Scientist: The target is the ATP synthase epsilon chain from Oceanirhabdus: MREFNIKIISTQGTFMEDKIEEIKLKDLDGKFSILSNHEARVVFIVPCRGEVVRKSSRETLFLSFGILNVDENGDVLITCEACEWKKDIDINRSKKSKERALNRIDKNKDGIDIQRAEKALMRALARIESVS

The starting nanobody, numbered sequentially along its chain, is: QVQLQESGGGLVQAGGSLRLSCAASGTIPFILRMGWYRQAPGKERELVASINFKGSTEYADSVKGRFTISRDNAKNTVYLQMNSLKPEDTAVYYCAVRVIIVTGGIRSENYWGQGTQVTVSS

Predicted starting complex, target first:
Amino acid sequence: MREFNIKIISTQGTFMEDKIEEIKLKDLDGKFSILSNHEARVVFIVPCRGEVVRKSSRETLFLSFGILNVDENGDVLITCEACEWKKDIDINRSKKSKERALNRIDKNKDGIDIQRAEKALMRALARIESVS
Amino acid sequence: QVQLQESGGGLVQAGGSLRLSCAASGTIPFILRMGWYRQAPGKERELVASINFKGSTEYADSVKGRFTISRDNAKNTVYLQMNSLKPEDTAVYYCAVRVIIVTGGIRSENYWGQGTQVTVSS
């Protein structure tokens, strides 16, 4: 497969900059992939288990809320809240975050606070999925 | 869709007991909290008792010590054991559940049963 350039930036700085064959992520409509020579577009990403595909390897990551941009050259820029490789995800912390989010949804009366807890649950569930 | 079926209501004399049941059926998402509310004629609907996914319970002050809520997670069913019933307990009792829906995103939703009449005569 042909490769394209990708850069992923999170709130912590540059997460990766590389040439890859495919990236698999998720938006509100479901899973999607970007390959070489993809037409230019903007995609809104939700917390998900993602996959970076190279010639001879595949690597699983967690990627949170963000924006993916494919430029006119087919190169990809992603800006997101957080990104973590599978090996760096703390599963026990992720399970605790899941429980905290569920408790906040259960006890919260304010619609804005409920929405924040729902987003936190999305992140926690996506991290847990990324290590499985 | 979650469908709720209440049972166990009826007519009972003061001092008596009833056990209400509410079974959830259909495509059932994660159940965060199950509970019972009641509405007497001319009054607003009020919480009677609820139990969350961790087993933590809440009771209205007026029923503490007389009513006990419990749930059977395997059957997706919640129970209300109502003892030492008083005429003031007369109402339509509604089952309610709060669920987490994970399709397309994360959101919580509430579902209500049709209600079951409890009448306590003196």

Colleague: Every structure and outcome here is a computer prediction, and none has been confirmed by experiment.

Scientist: What does p.Ile106Pro do in the binder's CDR3?

Colleague: It ranks worse than the starting design, which remains the template. Isoleucine rests against the target's helical Glu118, Leu121 and Met122. Proline loses Glu118, perhaps because its compact ring covers less of the helix.

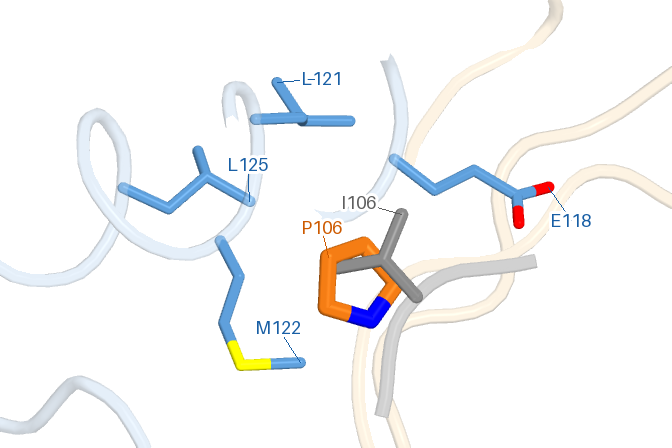
Binder change p.Ile106Pro, with the old side chain gray, the new one orange, and target Glu118, Leu121, Met122 and Leu125 blue. Here and below, any dashes link polar atoms that lie close in one sampled model; some don't hold up in repeat predictions, and the text doesn't count them.

Scientist: And p.Leu32Gln in CDR1 with p.Arg107Lys in CDR3?

Colleague: That variant is far less likely to bind, by the model, which cannot place it reliably. Binder Leu32 lies against target Leu102, Ile105 and Asp106, whereas binder Arg107 only grazes target Glu118. Polar glutamine on a largely greasy patch is the likelier culprit, though neither change appears alone.

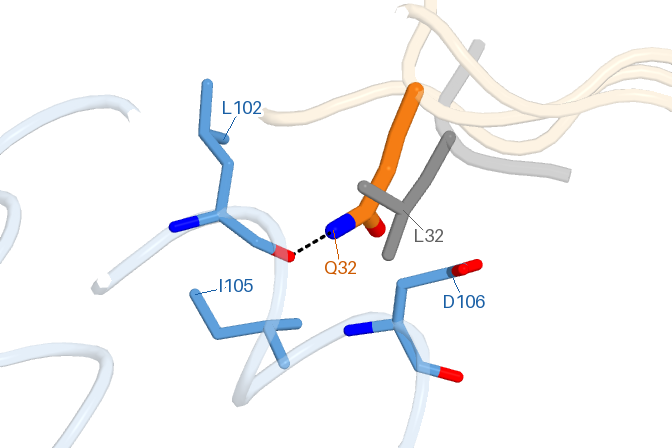
Binder change p.Leu32Gln beside target Leu102, Ile105 and Asp106.

Scientist: What about p.Phe30Ile in CDR1?

Colleague: It ranks better and becomes the template. Phenylalanine touches target Leu102, and isoleucine reaches Leu125 too, suggesting that its branched shape fits well among these leucines. Binder Phe53 also picks up target Glu99 and Asn103, although binder Ser108 loses a backbone hydrogen bond to target Glu118.

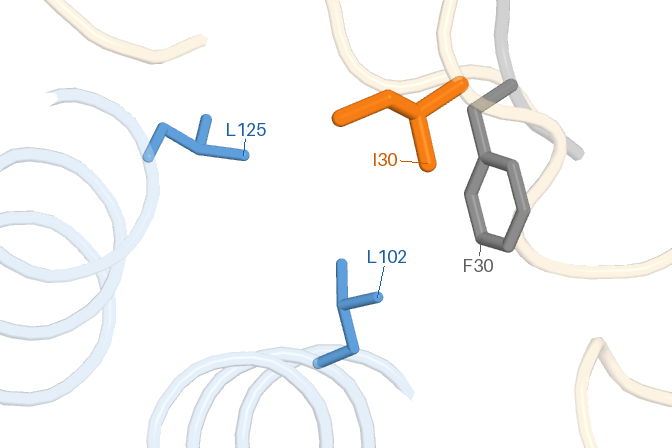
Binder change p.Phe30Ile beside target Leu102 and Leu125.

Scientist: Suppose p.Ile30Arg and p.Leu32Ala come with p.Phe53Ile in CDR2.

Colleague: The variant underperforms badly in silico, and its placement is uncertain. All three original side chains touch target Leu102. Adding a charge while shrinking two hydrophobic groups probably spoils that cluster, but the blame cannot be divided.

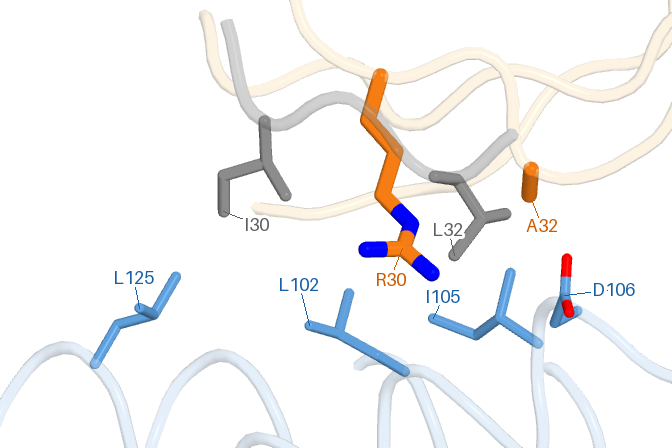
Binder changes p.Leu32Ala and p.Ile30Arg with target Leu102, Ile105, Asp106 and Leu125.

Scientist: How does p.Phe53Gln fare alone?

Colleague: It is expected to be a weaker binder than the template. The ring lies across target Glu99, Leu102 and Asn103. Glutamine offers a hydrogen bond to Glu99 instead, and binder Leu32 slips off target Ile105. The bond apparently cannot replace the ring's broad nonpolar surface.

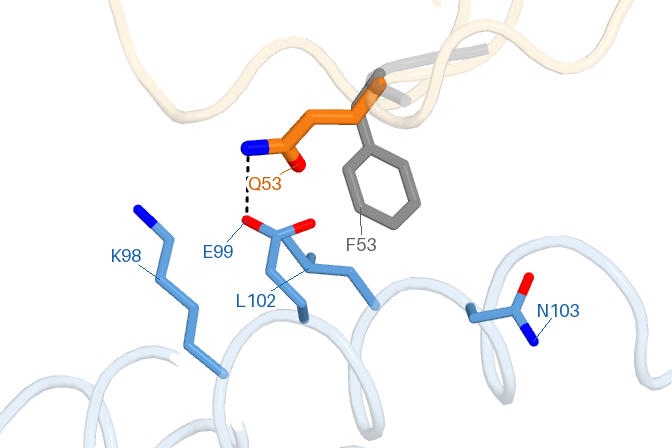
Binder change p.Phe53Gln near target Lys98, Glu99, Leu102 and Asn103.

Scientist: Take p.Arg33His in CDR1 with p.Arg98Asp in CDR3.

Colleague: Together they rank far worse. At binder position 33, a salt bridge to target Asp106 gives way to a hydrogen bond. Binder Arg98 only brushes target Ile105, Asp106 and Asn108, and aspartate makes no lasting contact. Binder Leu32 also loses target Leu102 and Ile105. Making the binder more negative near an acidic residue plausibly hurts, through either change or both.

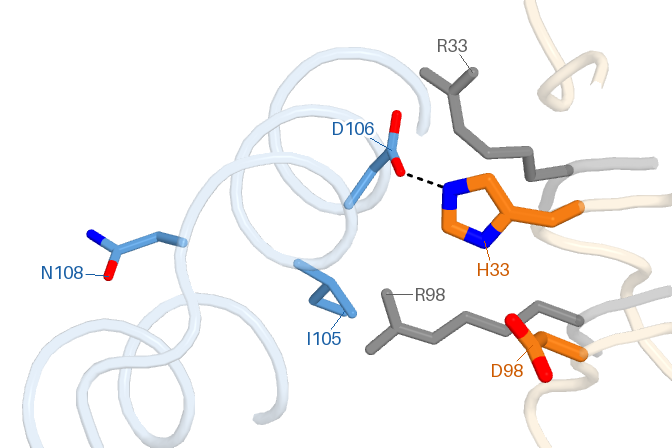
Binder changes p.Arg33His and p.Arg98Asp near target Ile105, Asp106 and Asn108.

Scientist: What happens with p.Ser108Ala in CDR3?

Colleague: It ranks about the same, so the template keeps serine. Neither residue holds a consistent contact with the target in this background, so the hydroxyl seems dispensable.

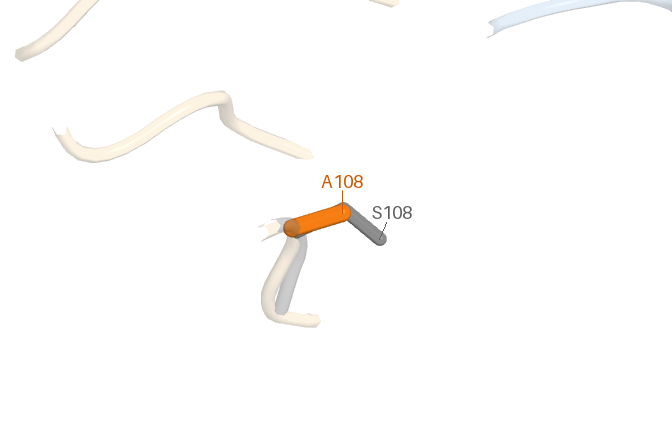
Binder change p.Ser108Ala, with no target residue near enough to draw.

Scientist: And p.Arg33Asp with p.Phe53Tyr?

Colleague: By the model, binding becomes much less likely, and no dependable complex emerges. Aspartate puts a negative charge where binder Arg33 pairs with target Asp106, so repulsion is a reasonable guess. Tyrosine, adding a hydroxyl to the ring that covers target Leu102, may contribute too.

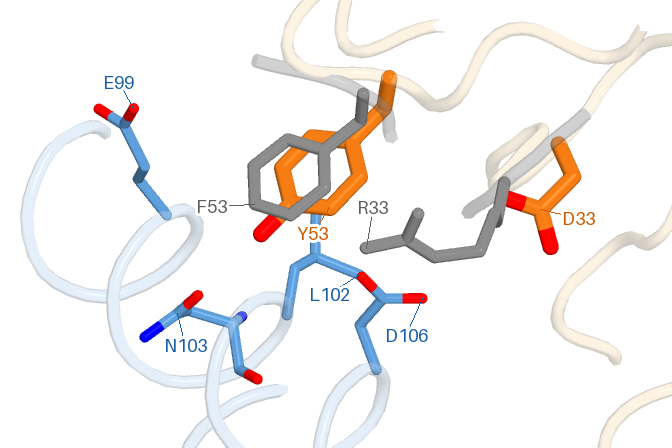
Binder changes p.Phe53Tyr and p.Arg33Asp with target Glu99, Leu102, Asn103 and Asp106.

Scientist: Does p.Arg98Lys make a difference?

Colleague: It performs much like the template in silico and is not kept. Arginine's glancing contacts with target Ile105, Asp106 and Asn108 disappear, but they presumably add little, and the positive charge remains.

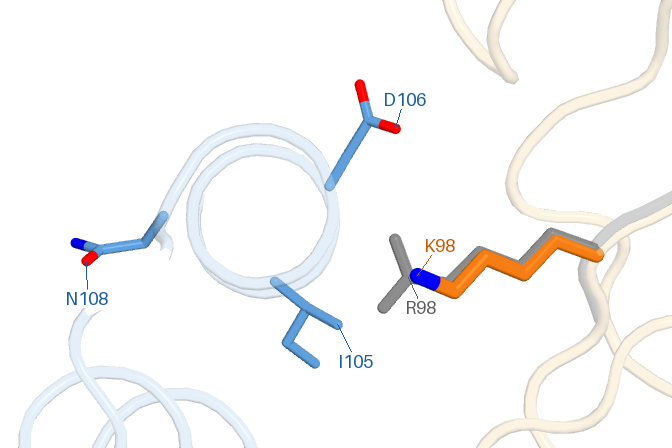
Binder change p.Arg98Lys near target Ile105, Asp106 and Asn108.

Scientist: What about a larger side chain, p.Ile106Tyr?

Colleague: That ranks worse. Tyrosine keeps target Leu121 and Met122 and trades Glu118 for Leu125. Binder Ile100 gains target Leu121, and binder Ser108 regains its backbone bond to Glu118. These gains leave the drop unexplained, though the bulky ring may fit awkwardly.

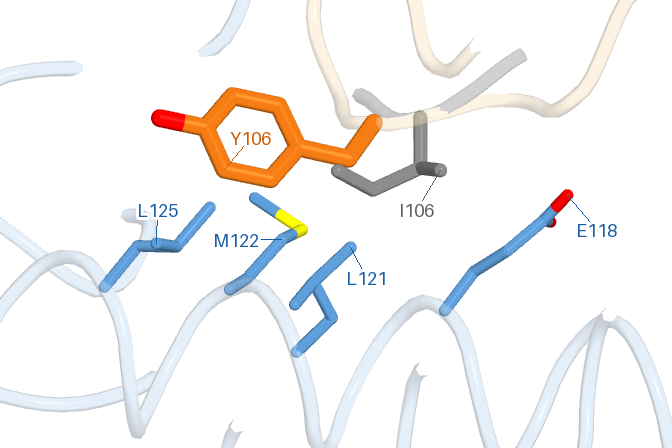
Binder change p.Ile106Tyr beside target Glu118, Leu121, Met122 and Leu125.

Scientist: And p.Ile106Asp?

Colleague: A much weaker binder is expected. Of isoleucine's target partners, aspartate retains only Met122, although binder Ile100 again reaches target Leu121. A carboxylate is probably costly on this hydrophobic patch, especially beside the target's negative Glu118.

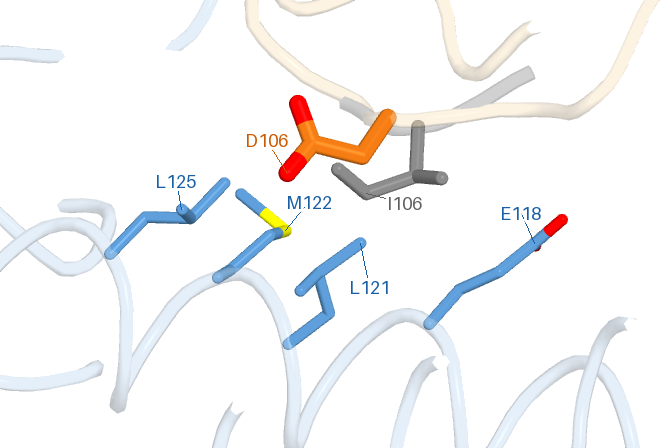
Binder change p.Ile106Asp beside target Glu118, Leu121, Met122 and Leu125.

Scientist: How about p.Leu32Val, p.Ser56Glu and p.Val102Arg, one in each CDR?

Colleague: The combination outperforms the template in silico and replaces it. Binder Val32 keeps target Ile105 and Asp106 but releases Leu102, which binder Ile100 now touches. Binder Glu56 forms a salt bridge with target Lys107, where serine had no regular partner. Binder Arg102 lies along target Leu125, which valine only skimmed, and pairs with Glu129.

Like charges also approach: binder Glu56, Arg102 and Arg33 sit near target Asp106, Lys26 and Lys107, respectively. The new bridges may outweigh that, but no single change can take the credit.

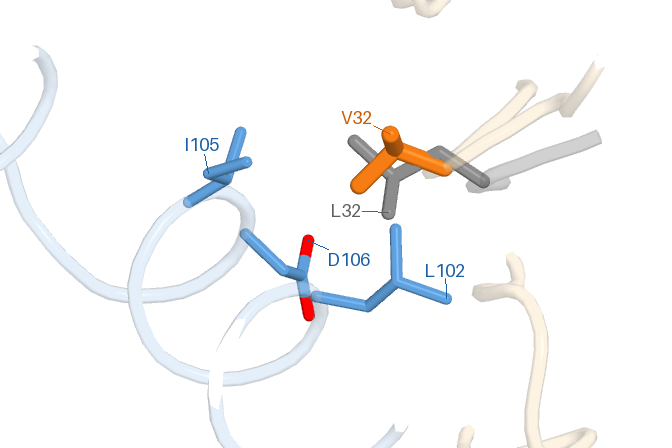
Binder change p.Leu32Val beside target Leu102, Ile105 and Asp106.

Scientist: On that template, what do p.Ile30Leu and p.Phe53Tyr do?

Colleague: They make binding less likely, by the model. Binder Leu30 keeps target Leu102 but misses Leu125. Binder Tyr53 still touches Leu102, but hydrogen bonds to the backbone of target Glu99 and Asn103 where phenylalanine made nonpolar contact. Binder Lys54 and Ile100 also stop resting against target Glu99 and Leu102, respectively. Looser packing overall may be the cause.

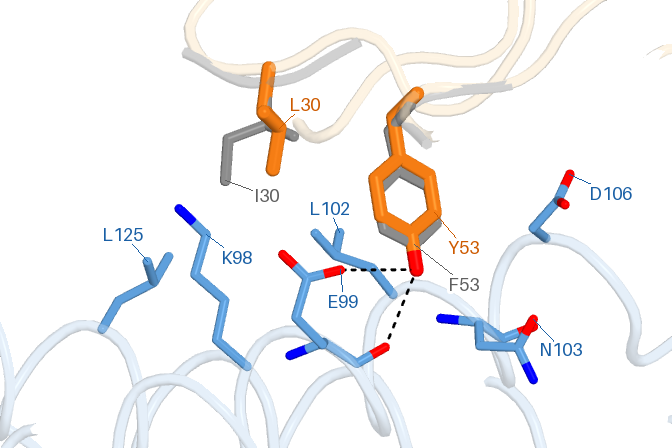
Binder changes p.Phe53Tyr and p.Ile30Leu with target Lys98, Glu99, Leu102, Asn103, Asp106 and Leu125.

Scientist: And p.Ile100Asn with p.Arg107Thr, both in CDR3?

Colleague: This variant ranks far worse. Binder Ile100 spans target Leu102, Ile105 and Leu121, while asparagine holds only Leu121. Binder position 107 just grazes target Glu118 either way. Losing the hydrophobic span seems the likelier cause, and a new hydrogen bond from binder Arg98 to the backbone of target Ile105 does not compensate.

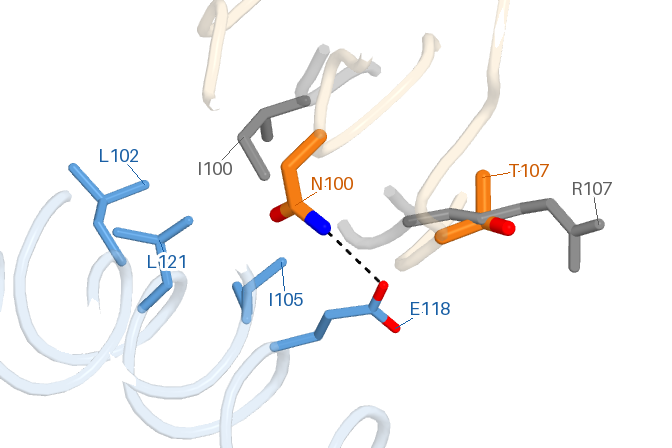
Binder changes p.Ile100Asn and p.Arg107Thr with target Leu102, Ile105, Glu118 and Leu121.

Scientist: What of p.Pro29Ser in CDR1 with p.Ile106Val?

Colleague: This pair is expected to give a stronger binder and becomes the template. Valine preserves isoleucine's contacts with target Glu118, Leu121 and Met122, while binder position 29 stays clear of the target. Binder Arg98 gains the hydrogen bond to target Ile105's backbone, and binder Ile30 loses target Leu125. The contacts do not clearly explain the gain, which could come from either change.

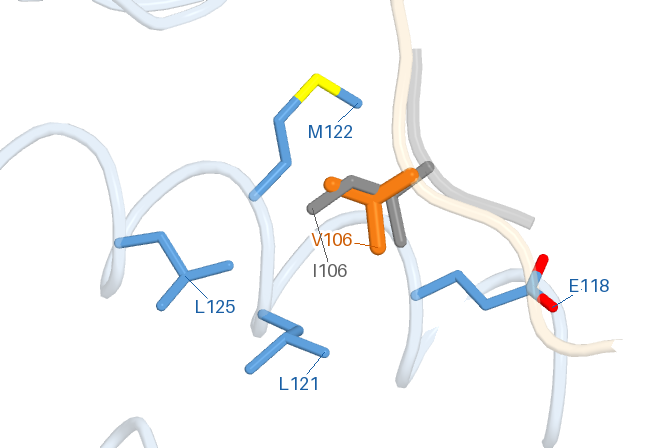
Binder change p.Ile106Val beside target Glu118, Leu121, Met122 and Leu125.

Scientist: Consider p.Asn52Met and p.Lys54Arg in CDR2, with p.Arg98Tyr.

Colleague: The variant underperforms heavily in silico, with no trustworthy binding geometry. In the template, binder Asn52, Lys54 and Arg98 hydrogen bond to target Asp106, Asn103 and the Ile105 backbone, respectively. Methionine cannot replace asparagine's bond, and the other replacements alter shape and reach, so this polar network may be disrupted.

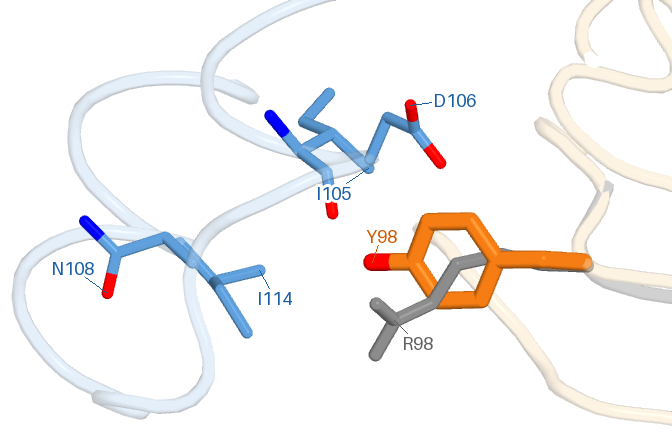
Binder change p.Arg98Tyr, overlaid on the earlier design's pose, with target Ile105, Asp106, Asn108 and Ile114.

Scientist: And p.Arg98Lys on the current template?

Colleague: Its rank is essentially unchanged, so arginine stays. Lysine keeps the hydrogen bond to target Ile105's backbone and also leans on that residue, while binder Lys54 loses its packing against target Glu99. Either long, positive side chain seems adequate.

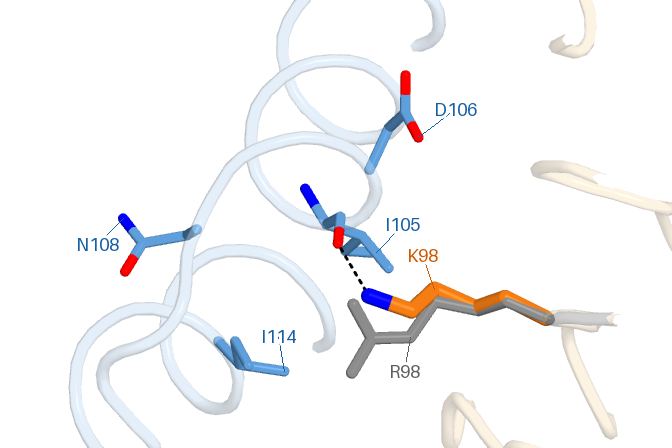
Binder change p.Arg98Lys with target Ile105, Asp106, Asn108 and Ile114.

Scientist: Which design is best overall?

Colleague: The one carrying p.Pro29Ser, p.Phe30Ile, p.Leu32Val, p.Ser56Glu, p.Val102Arg and p.Ile106Val. It ranks far better than the start, with a confidently predicted interface: QVQLQESGGGLVQAGGSLRLSCAASGTISIIVRMGWYRQAPGKERELVASINFKGETEYADSVKGRFTISRDNAKNTVYLQMNSLKPEDTAVYYCAVRVIIRTGGVRSENYWGQGTQVTVSS

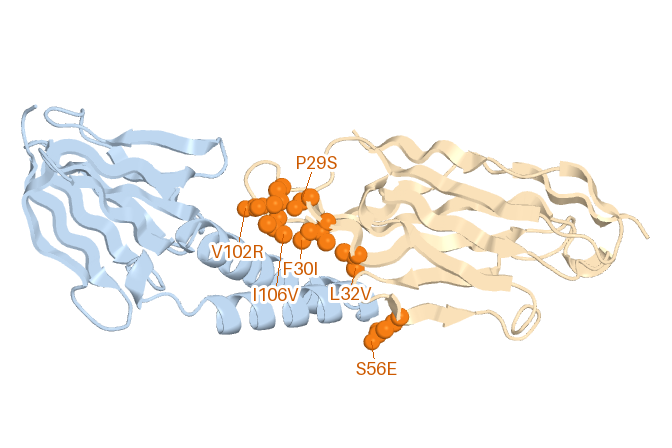
The final complex, with the target pale blue, the binder pale orange and side chains that differ from the start as orange spheres.

Scientist: So what does this target want from a binder?

Colleague: The predictions favor hydrophobic cover for the target's helical Leu102, Ile105, Leu121 and Met122. On the binder, that means branched aliphatic residues at 30, 32, 100 and 106, and phenylalanine at 53.

Around that core, they favor binder Arg33 and Asn52 facing target Asp106, binder Lys54 bonding to target Asn103, and arginine or lysine at binder position 98. Binder Glu56 and Arg102 add salt bridges to target Lys107 and Glu129, though their separate worth is unknown.

They disfavor proline, tyrosine or aspartate at binder position 106, and glutamine at 53. Less certainly, since the evidence comes from combined changes, they argue against polar or charged residues at binder positions 30, 32 and 100, and acidic ones at 33 and 98.